Designing a minibinder against a Corynebacterium calcineurin-like phosphoesterase

The surface this binder covers is a patchwork of loops and helical segments, rich in histidine and arginine, with a few nonpolar side chains among them. It belongs to a calcineurin-like phosphoesterase domain-containing protein from Corynebacterium. The binder has 63 residues and meets this surface mainly through the second of its two helices. Every structure and outcome described here is computed, and none has been measured.

Target sequence: MTVWFTSDLHLGHRFVARTRGMEVDDHDELVLANLAALPAGDRLWVLGDLSRGAPEDEQRALRLIAEHAAHLEIHLVPGNHDSCHPLHKSAFRMQPKFLEVFASVQPYQKLRWEGRAVYLSHFPRPGQDHERTESRHDDVRLDVDWLVHGHLHSTSPVSCPGQVDVGLDAWGMRPVPQPRVQELLFRPEAG

Starting binder sequence: GEEERLAEFEQIRAKYLREAAELREMIRQAEEEGASSSLIYQIQSLLDDLEQEFEEVRHEYFG

Structure prediction before any mutation:
């Protein structure tokens, strides 16, 4: 069994698809095909932003993920655009809908690799949005030594020391296996 | 009453429309400059947040 990570799927998001160089239907097809291609019984952590967050877009995204990833054990760490994230006052009502698709929904998740605590969150550490925009939601971000995240749409996986961005933009539109994330997180200068 | 409630909503809507227009202009300028995709995504994410917040408010006022 392999553990996989991904983030910032943005299914149905026309602007994001265009920025990724695709028409939205081709974009969604590629994203879903890359989930469907993962081996049956593998575990996938999705670190949020399934869609742009509008109710119809979100419902569609949940249905598509259920259809294409049913062979996986999938877990959600929601982003700021996912209605089940505690940043939304309605999140307590929305969580059951997400649990119909995901085996778990947690605002962040602790793992342990090589004896170290490693955290999963949609967000990077506080203060680490793009240099030309102010950092948002810093009061709910984790300030921890080892962090796997999304949100930034980085084009390079190592967003800063002790942080790896697993968003699609850093990984050629594909989920990334844990050994690769772990290597970059702990030994980024080795490659 | 109803008149006061509608006036409150219209003030919220007007603020949203101004802020959304500003963010759309920021995206246009960033694209014209050839700014990084990361910056453009972050501005778009701000616009998505603003839209999501406004839709929640609209629902509270009108269902």
């Amino acid at each position: 069994m392999t553990v996989w990570f991904t983030s910032d799927l943005h299914l149905g998001h026309r602007f994001v698809a265009r920025t990724r160089g695709m028409e939205v239907d081709d974009h969604d097809e590629l994203v879903l095909a890359n989930l469907a291609a993962l081996p049956a019984g593998d575990r996938l952590w999705v670190l949020g932003d399934l869609s742009r967050g509008a109710p119809e877009d979100e419902q569609r995204a949940l249905r598509l993920i259920a259809e294409h990833a049913a062979h996986l054990e999938i877990h959600l760490v929601p982003g700021n655009h996912d209605s089940c994230h505690p940043l939304h006052k309605s999140a307590f009502r929305m969580q059951p809908k997400f649990l119909e698709v995901f085996a778990s929904v947690q605002p962040y998740q602790k793992l342990r690799w090589e004896g170290r605590a490693v955290y999963l969150s949609h967000f990077p550490r506080p203060g680490q949005d793009h240099e030309r925009t102010e950092s948002r939601h810093d009061d709910v971000r984790l300030d921890v030594d080892w962090l796997v995240h999304g949100h930034l749409h980085s084009t390079s996986p190592v967003s800063c020391p002790g942080q790896v961005d697993v968003g699609l933009d850093a990984w050629g539109m594909r989920p990334v296996p844990q050994p690769r994330v772990q290597e970059l997180l702990f030994r980024p200068e080795a490659g | 009453g109803e008149e006061e409630r509608l006036a409150e909503f219209e003030q919220i809507r007007a603020k949203y429309l101004r802020e959304a227009a500003e963010l759309r202009e920021m995206i246009r300028q960033a694209e014209e400059e050839g700014a990084s995709s990361s910056l453009i995504y972050q501005i778009q994410s701000l616009l998505d947040d603003l839209e999501q917040e406004f839709e929640e408010v609209r629902h509270e006022y009108f269902g």

Each round makes one or more replacements in the reference, meaning the best binder so far, and compares the result with it. The starting design is the first reference.

What does Leu46Trp, in the binder's second helix, do? The modelled interface holds level, and the reference stays. Leucine rests against the target's Arg136, while tryptophan reaches Thr133 as well. There appears to be room for a large ring here, but the wider contact brings no evident reward.

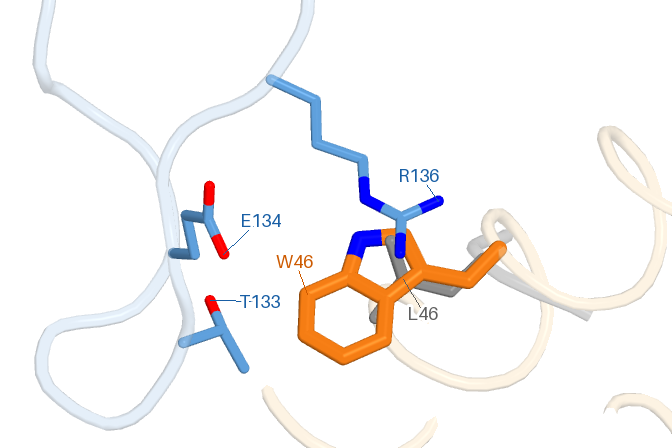
Leu46Trp beside target Thr133, Glu134 and Arg136, with the old side chain in gray, the new one in orange and target residues in blue. The close-ups each come from a single predicted structure, whose polar contacts are dashed; the text follows the consensus of the predictions, so the two can differ.

How does the binder fare with Ile43Leu and His59Glu together, both in the second helix? The modelled interface improves, and both replacements enter the reference. Ile43 only grazes the target's Thr133, whereas leucine, which branches farther from the backbone, settles against it. Position 59 has no lasting target contact as either residue. Better packing is a plausible explanation, but neither replacement is tested alone, so the credit cannot be assigned.

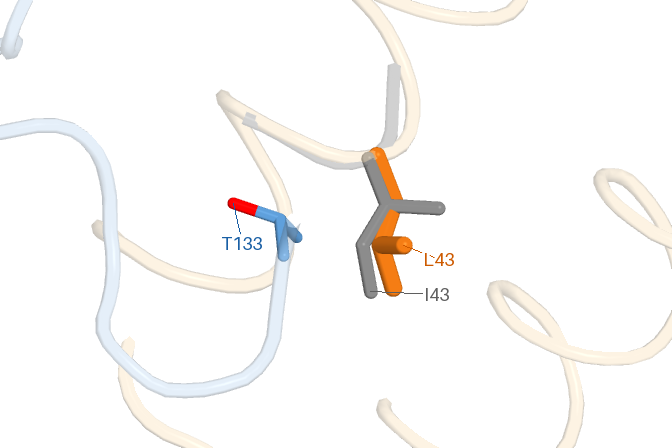
Ile43Leu next to target Thr133.

What follows from Glu56Ala, toward the end of the same helix? The modelled interface is essentially unchanged, so glutamate stays. Alanine gives up the hydrogen bond to the target's His88, while the binder's Gln52 gains one to His81. Either the His88 bond contributes little or the new bond makes up for it.

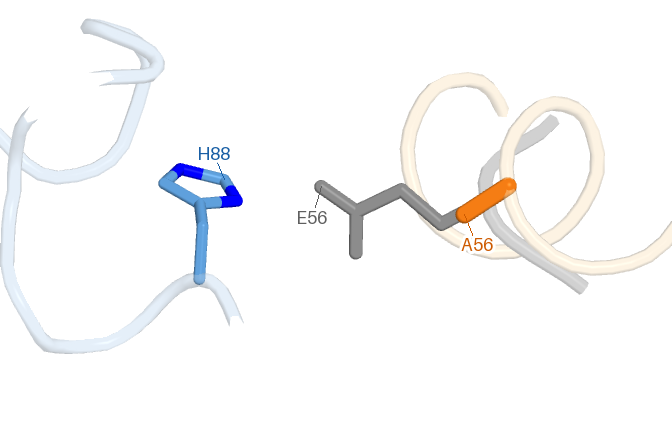
Glu56Ala next to target His88.

And if Gln42Leu accompanies Glu56Ala? The modelled interface deteriorates sharply, and the pair is dropped. In the reference, Gln42 lies against the target's His130 and hydrogen-bonds to Arg136 and the backbone of His151. Leucine's side chain cannot form such bonds, and the variant has no reliable predicted placement on the target. Since Glu56Ala alone makes little difference, the likely cause is the loss of glutamine at 42.

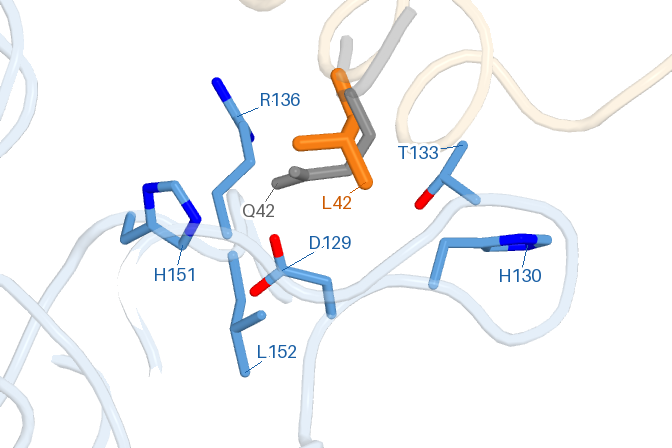
Gln42Leu, laid onto the reference pose, among target residues including His130, Arg136 and His151.

Where does Asp49Thr, midway along the second helix, lead? It leaves the modelled interface about where it was and is not kept. Aspartate hydrogen-bonds to the target's Asn80 and His81 and forms a salt bridge with Arg136, while the uncharged threonine only brushes them. The binder's Gln52 gains a hydrogen bond to His81 but leaves His88. The contacts do not readily explain why so much polar bonding can go at so little cost.

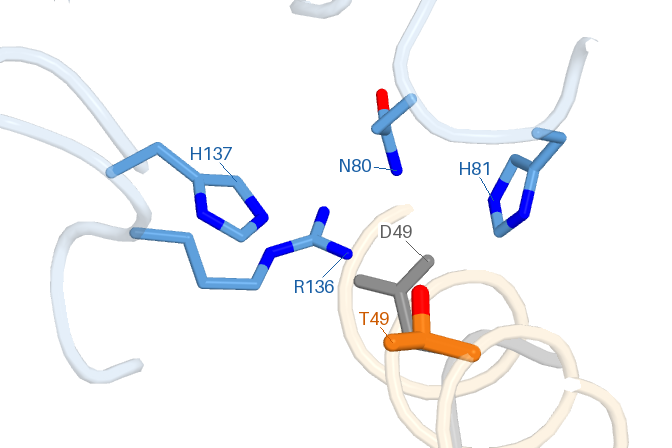
Asp49Thr near target Asn80, His81, Arg136 and His137.

What is the effect of Gln42Ser? The modelled interface deteriorates, and glutamine is retained. Again the binder cannot be placed with confidence. Serine can form hydrogen bonds, but is probably too short to reach the target's Arg136 and His151 backbone. Together with the leucine result, this suggests that the position needs both length and a polar tip.

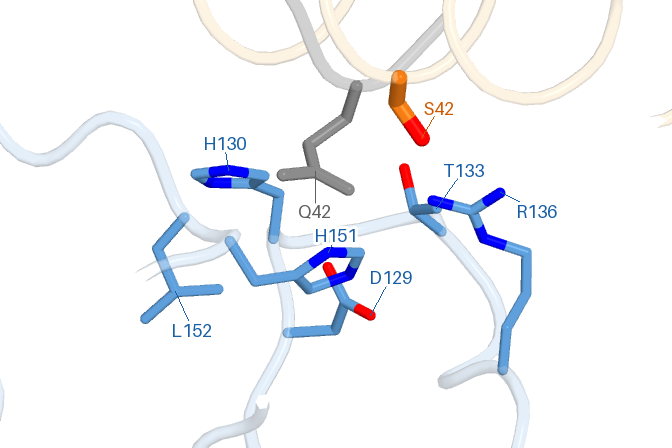
Gln42Ser among target residues including His130, Arg136 and His151.

How does Gln44Ile, also in the second helix, compare? This replacement improves the modelled interface and is carried forward. Glutamine lies against the target's His13 and Phe15, and isoleucine keeps both while adding Val16. Nearby, the binder's Ile40 picks up target Thr19 and its Leu47 meets Phe15, although its Glu33 loses a salt bridge to Arg132. A hydrocarbon side chain probably suits this largely nonpolar patch better than an amide does.

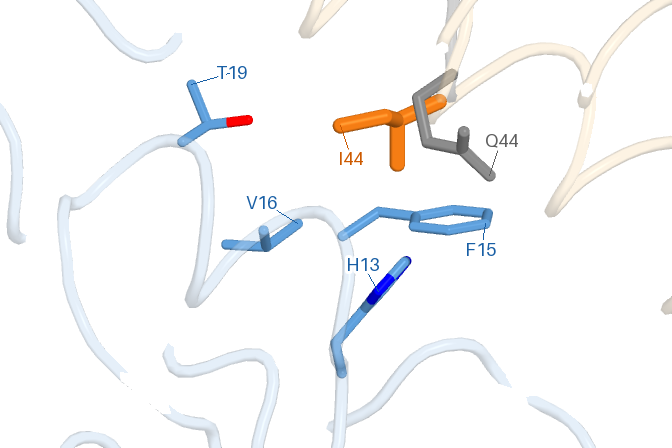
Gln44Ile beside target His13, Phe15, Val16 and Thr19.

What about Ser38Thr, near the start of that helix? No real change appears in the modelled interface, and serine remains. It skims the target's His130 and Glu131, while threonine skims His130 and His153. With such light contact either way, the extra methyl group seems to have little to do.

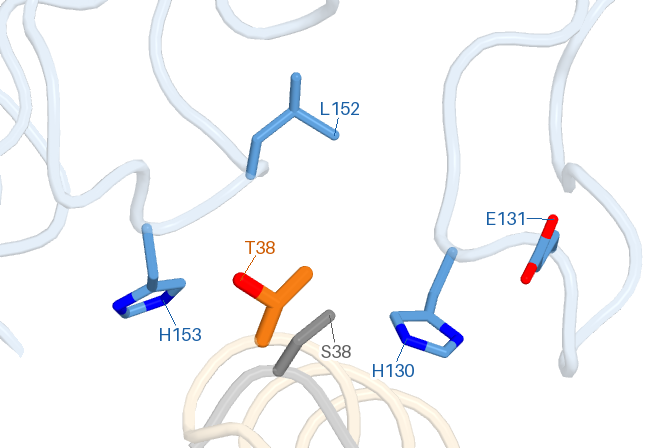
Ser38Thr near target His130, Glu131, Leu152 and His153.

What happens with Leu46Val? The modelled interface comes out much the same, so the reference stands. Leu46 is by now only loosely in touch with the target's Arg136, and valine sits against it more firmly. The binder's Gln42 and Asp49 gain hydrogen bonds to target Arg136 and His137, respectively. As with tryptophan, added contacts do not amount to a predicted advantage.

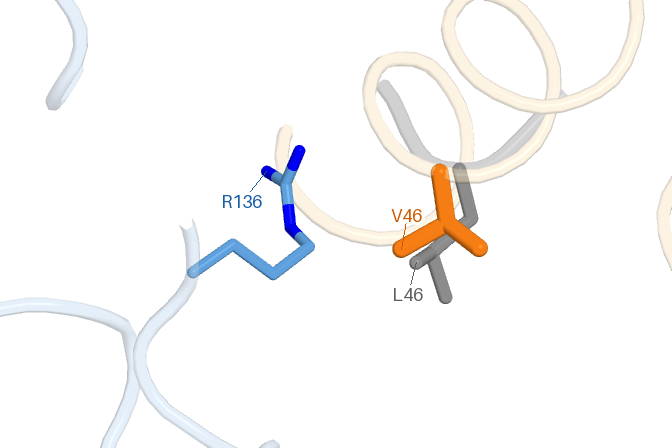
Leu46Val next to target Arg136.

How does the charge reversal Glu55Arg, late in the second helix, turn out? The modelled interface improves, and arginine joins the reference. Glutamate rests on the target's Pro55 alone. Arginine lies along both Ala54 and Pro55 and hydrogen-bonds to the backbone of Gly53. Its length and its ability to donate hydrogen bonds probably suit this stretch, even though the binder's Gln52 loses contact with target His81, and its Asp48 with Arg52.

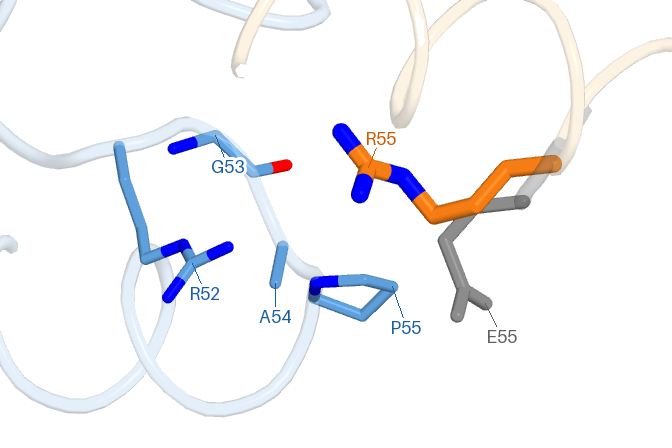
Glu55Arg beside target Arg52, Gly53, Ala54 and Pro55.

What comes of Tyr41Leu, early in the second helix? Here the modelled interface improves, making this variant the reference. Tyrosine contacts the target's Val16, Thr19 and His153 and hydrogen-bonds to Asp169. Leucine loses Asp169 but keeps the others. Meanwhile the binder's Glu33 regains its salt bridge with target Arg132, Ser38 bonds to the Leu152 backbone, and Leu39 returns to His130, though a few other contacts lapse. The smaller side chain may let this end of the helix seat more comfortably.

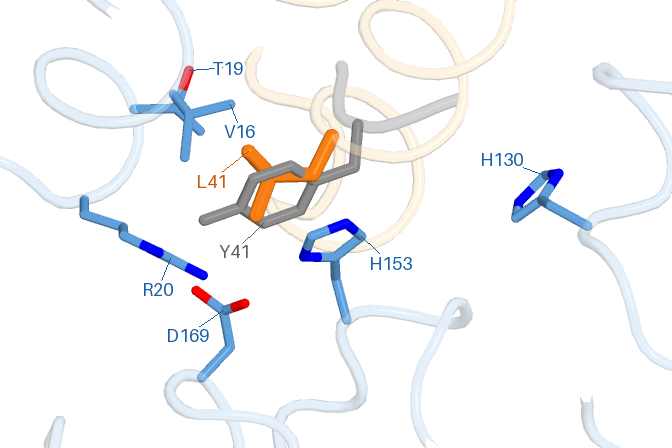
Tyr41Leu among target residues including Val16, Thr19, His153 and Asp169.

What does Ile44Tyr bring? The modelled interface neither improves nor deteriorates appreciably, and isoleucine stays. Both residues lie against the target's Phe15, and tyrosine adds a hydrogen bond to Arg18. That the two do equally well suggests that a nonpolar surface against Phe15 is what counts, whether aliphatic or aromatic.

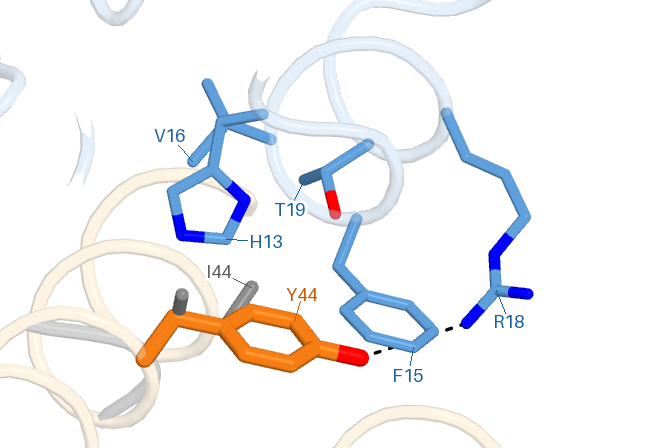
Ile44Tyr among target residues including Phe15 and Arg18.

How does the design respond to Leu39Tyr, near the start of the second helix? The modelled interface is about as good as before, and leucine is kept. Tyrosine preserves the contacts with the target's His130 and Arg132 and extends to Thr133. The binder's Gln42 trades hydrogen bonds to the His130 and Leu152 backbone for bonds to Arg136 and the His151 backbone, and its Ser38 lets go of Leu152. Gains and losses may simply balance.

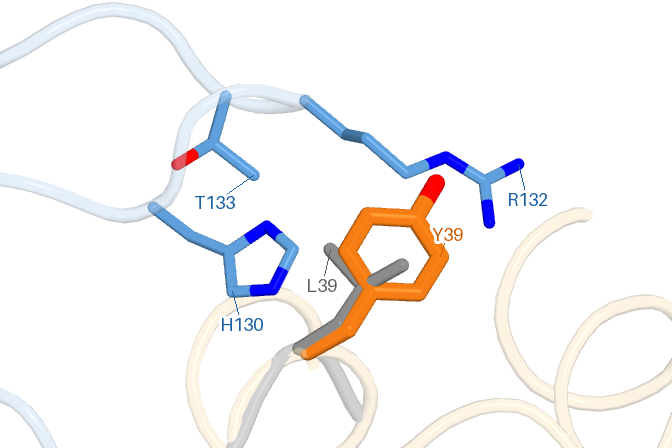
Leu39Tyr beside target His130, Arg132 and Thr133.

What is the result of Glu60Asp, near the binder's C-terminus? It makes no appreciable difference to the modelled interface and is not adopted. Glutamate scarcely meets the target's Lys89 in the reference, whereas aspartate forms a salt bridge with it. A charge pair at the edge of an interface competes with water, which may be why it adds so little.

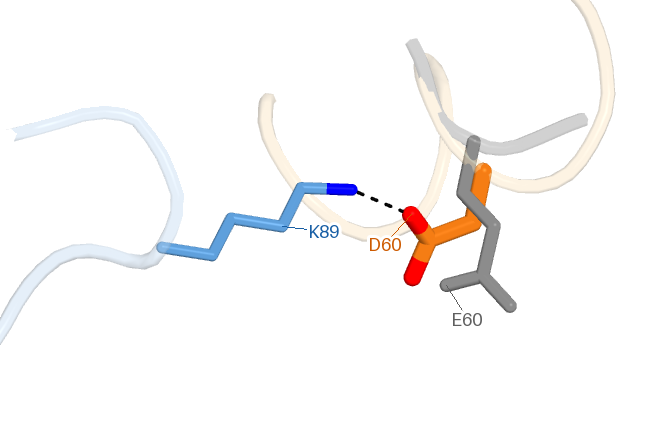
Glu60Asp next to target Lys89.

What if Ala35Glu, in the loop between the binder's helices, is combined with Leu46Met? The modelled interface stays level, and neither replacement is carried forward. Alanine has no steady partner, while the new glutamate forms a salt bridge with the target's Arg132. The binder's Glu33 loses its own bridge to that arginine, so one acid effectively stands in for another. Methionine touches target Thr133 and Arg136, just as leucine does in this reference.

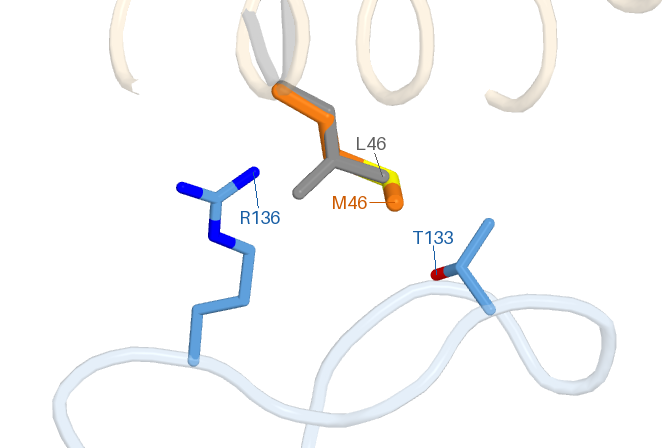
Leu46Met beside target Thr133 and Arg136.

What does Asp48Ala, in the middle of the second helix, do? The modelled interface deteriorates severely, and aspartate stays. Asp48 hydrogen-bonds to the target's His13 and nestles against both His13 and His81. With alanine, no dependable bound arrangement emerges. The carboxylate between these histidines is probably an anchor, in contrast to the neighbouring Asp49, where threonine is tolerated.

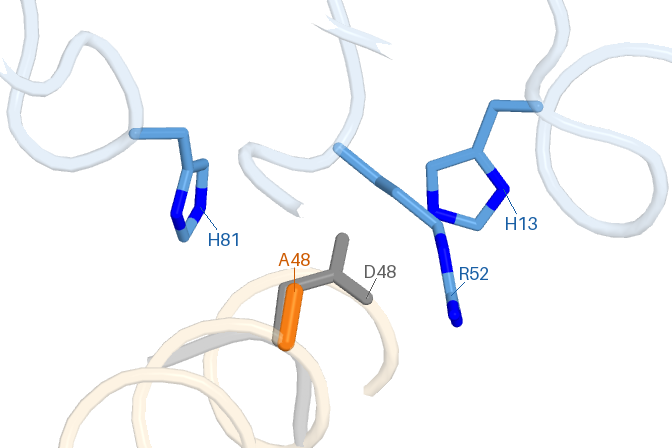
Asp48Ala, laid onto the reference pose, near target His13, Arg52 and His81.

How does Ile40Tyr, early in the same helix, fare? With this replacement the modelled interface deteriorates, so isoleucine is retained. Both side chains meet the target's Thr19, but in the variant the binder's Ile44 loses Phe15 and its Asp48 no longer rests against His13. The bulky ring may nudge the helix away from those partners.

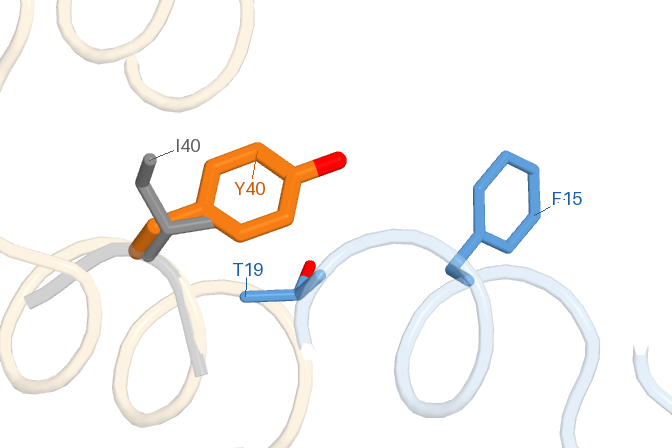
Ile40Tyr near target Phe15 and Thr19.

What do Leu39Tyr and Glu60Asp do in combination? The modelled interface is largely unmoved, and the reference stands. Tyrosine again adds the target's Thr133 to His130 and Arg132, and aspartate again pairs with Lys89, where glutamate hardly reaches. The binder's Gln42 switches partners as before. These distant replacements, each neutral alone, are also neutral together.

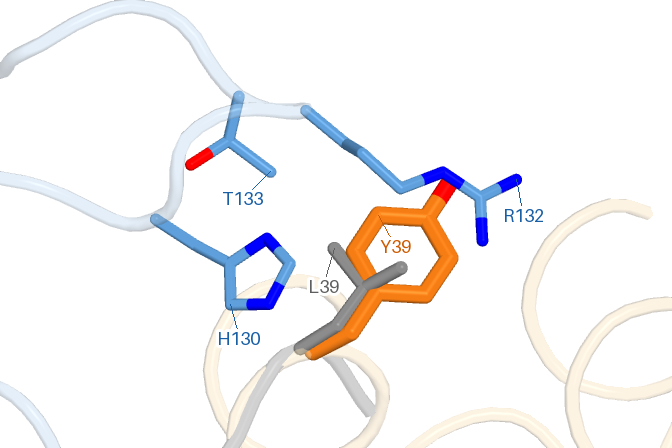
Leu39Tyr, from the paired variant, beside target His130, Arg132 and Thr133.

The best design overall is the reference established by Tyr41Leu, which also carries Ile43Leu, Gln44Ile, Glu55Arg and His59Glu. Its modelled interface is greatly improved over that of the starting design and is predicted with confidence.

Final binder sequence: GEEERLAEFEQIRAKYLREAAELREMIRQAEEEGASSSLILQLISLLDDLEQEFREVREEYFG

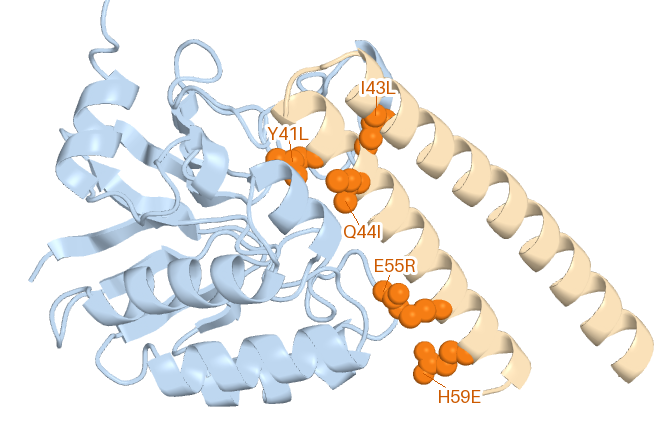
The whole final complex, with the target in pale blue, the binder in pale orange and the side chains that differ from the start as orange spheres.

For this target, the predictions favor a helix held by polar anchors at binder positions 42 and 48. Glutamine at 42 reaches the target backbone around His130, His151 and Leu152, and aspartate at 48 sits between target His13 and His81. Around these anchors they favor nonpolar packing: isoleucine at 40 against target Thr19, leucine at 41 against Val16, Thr19 and His153, and isoleucine or tyrosine at 44 against Phe15. Arginine at 55 suits the target stretch from Gly53 to Pro55. Leucine at 43, against Thr133, is supported only in company with glutamate at 59.

Binder positions 38, 39, 46, 49, 56 and 60 tolerate the replacements tried, and extra contacts there bring no predicted gain. The models argue against a short or nonpolar side chain at 42, against stripping the carboxylate from 48, and against the bulk of tyrosine at 40 or 41.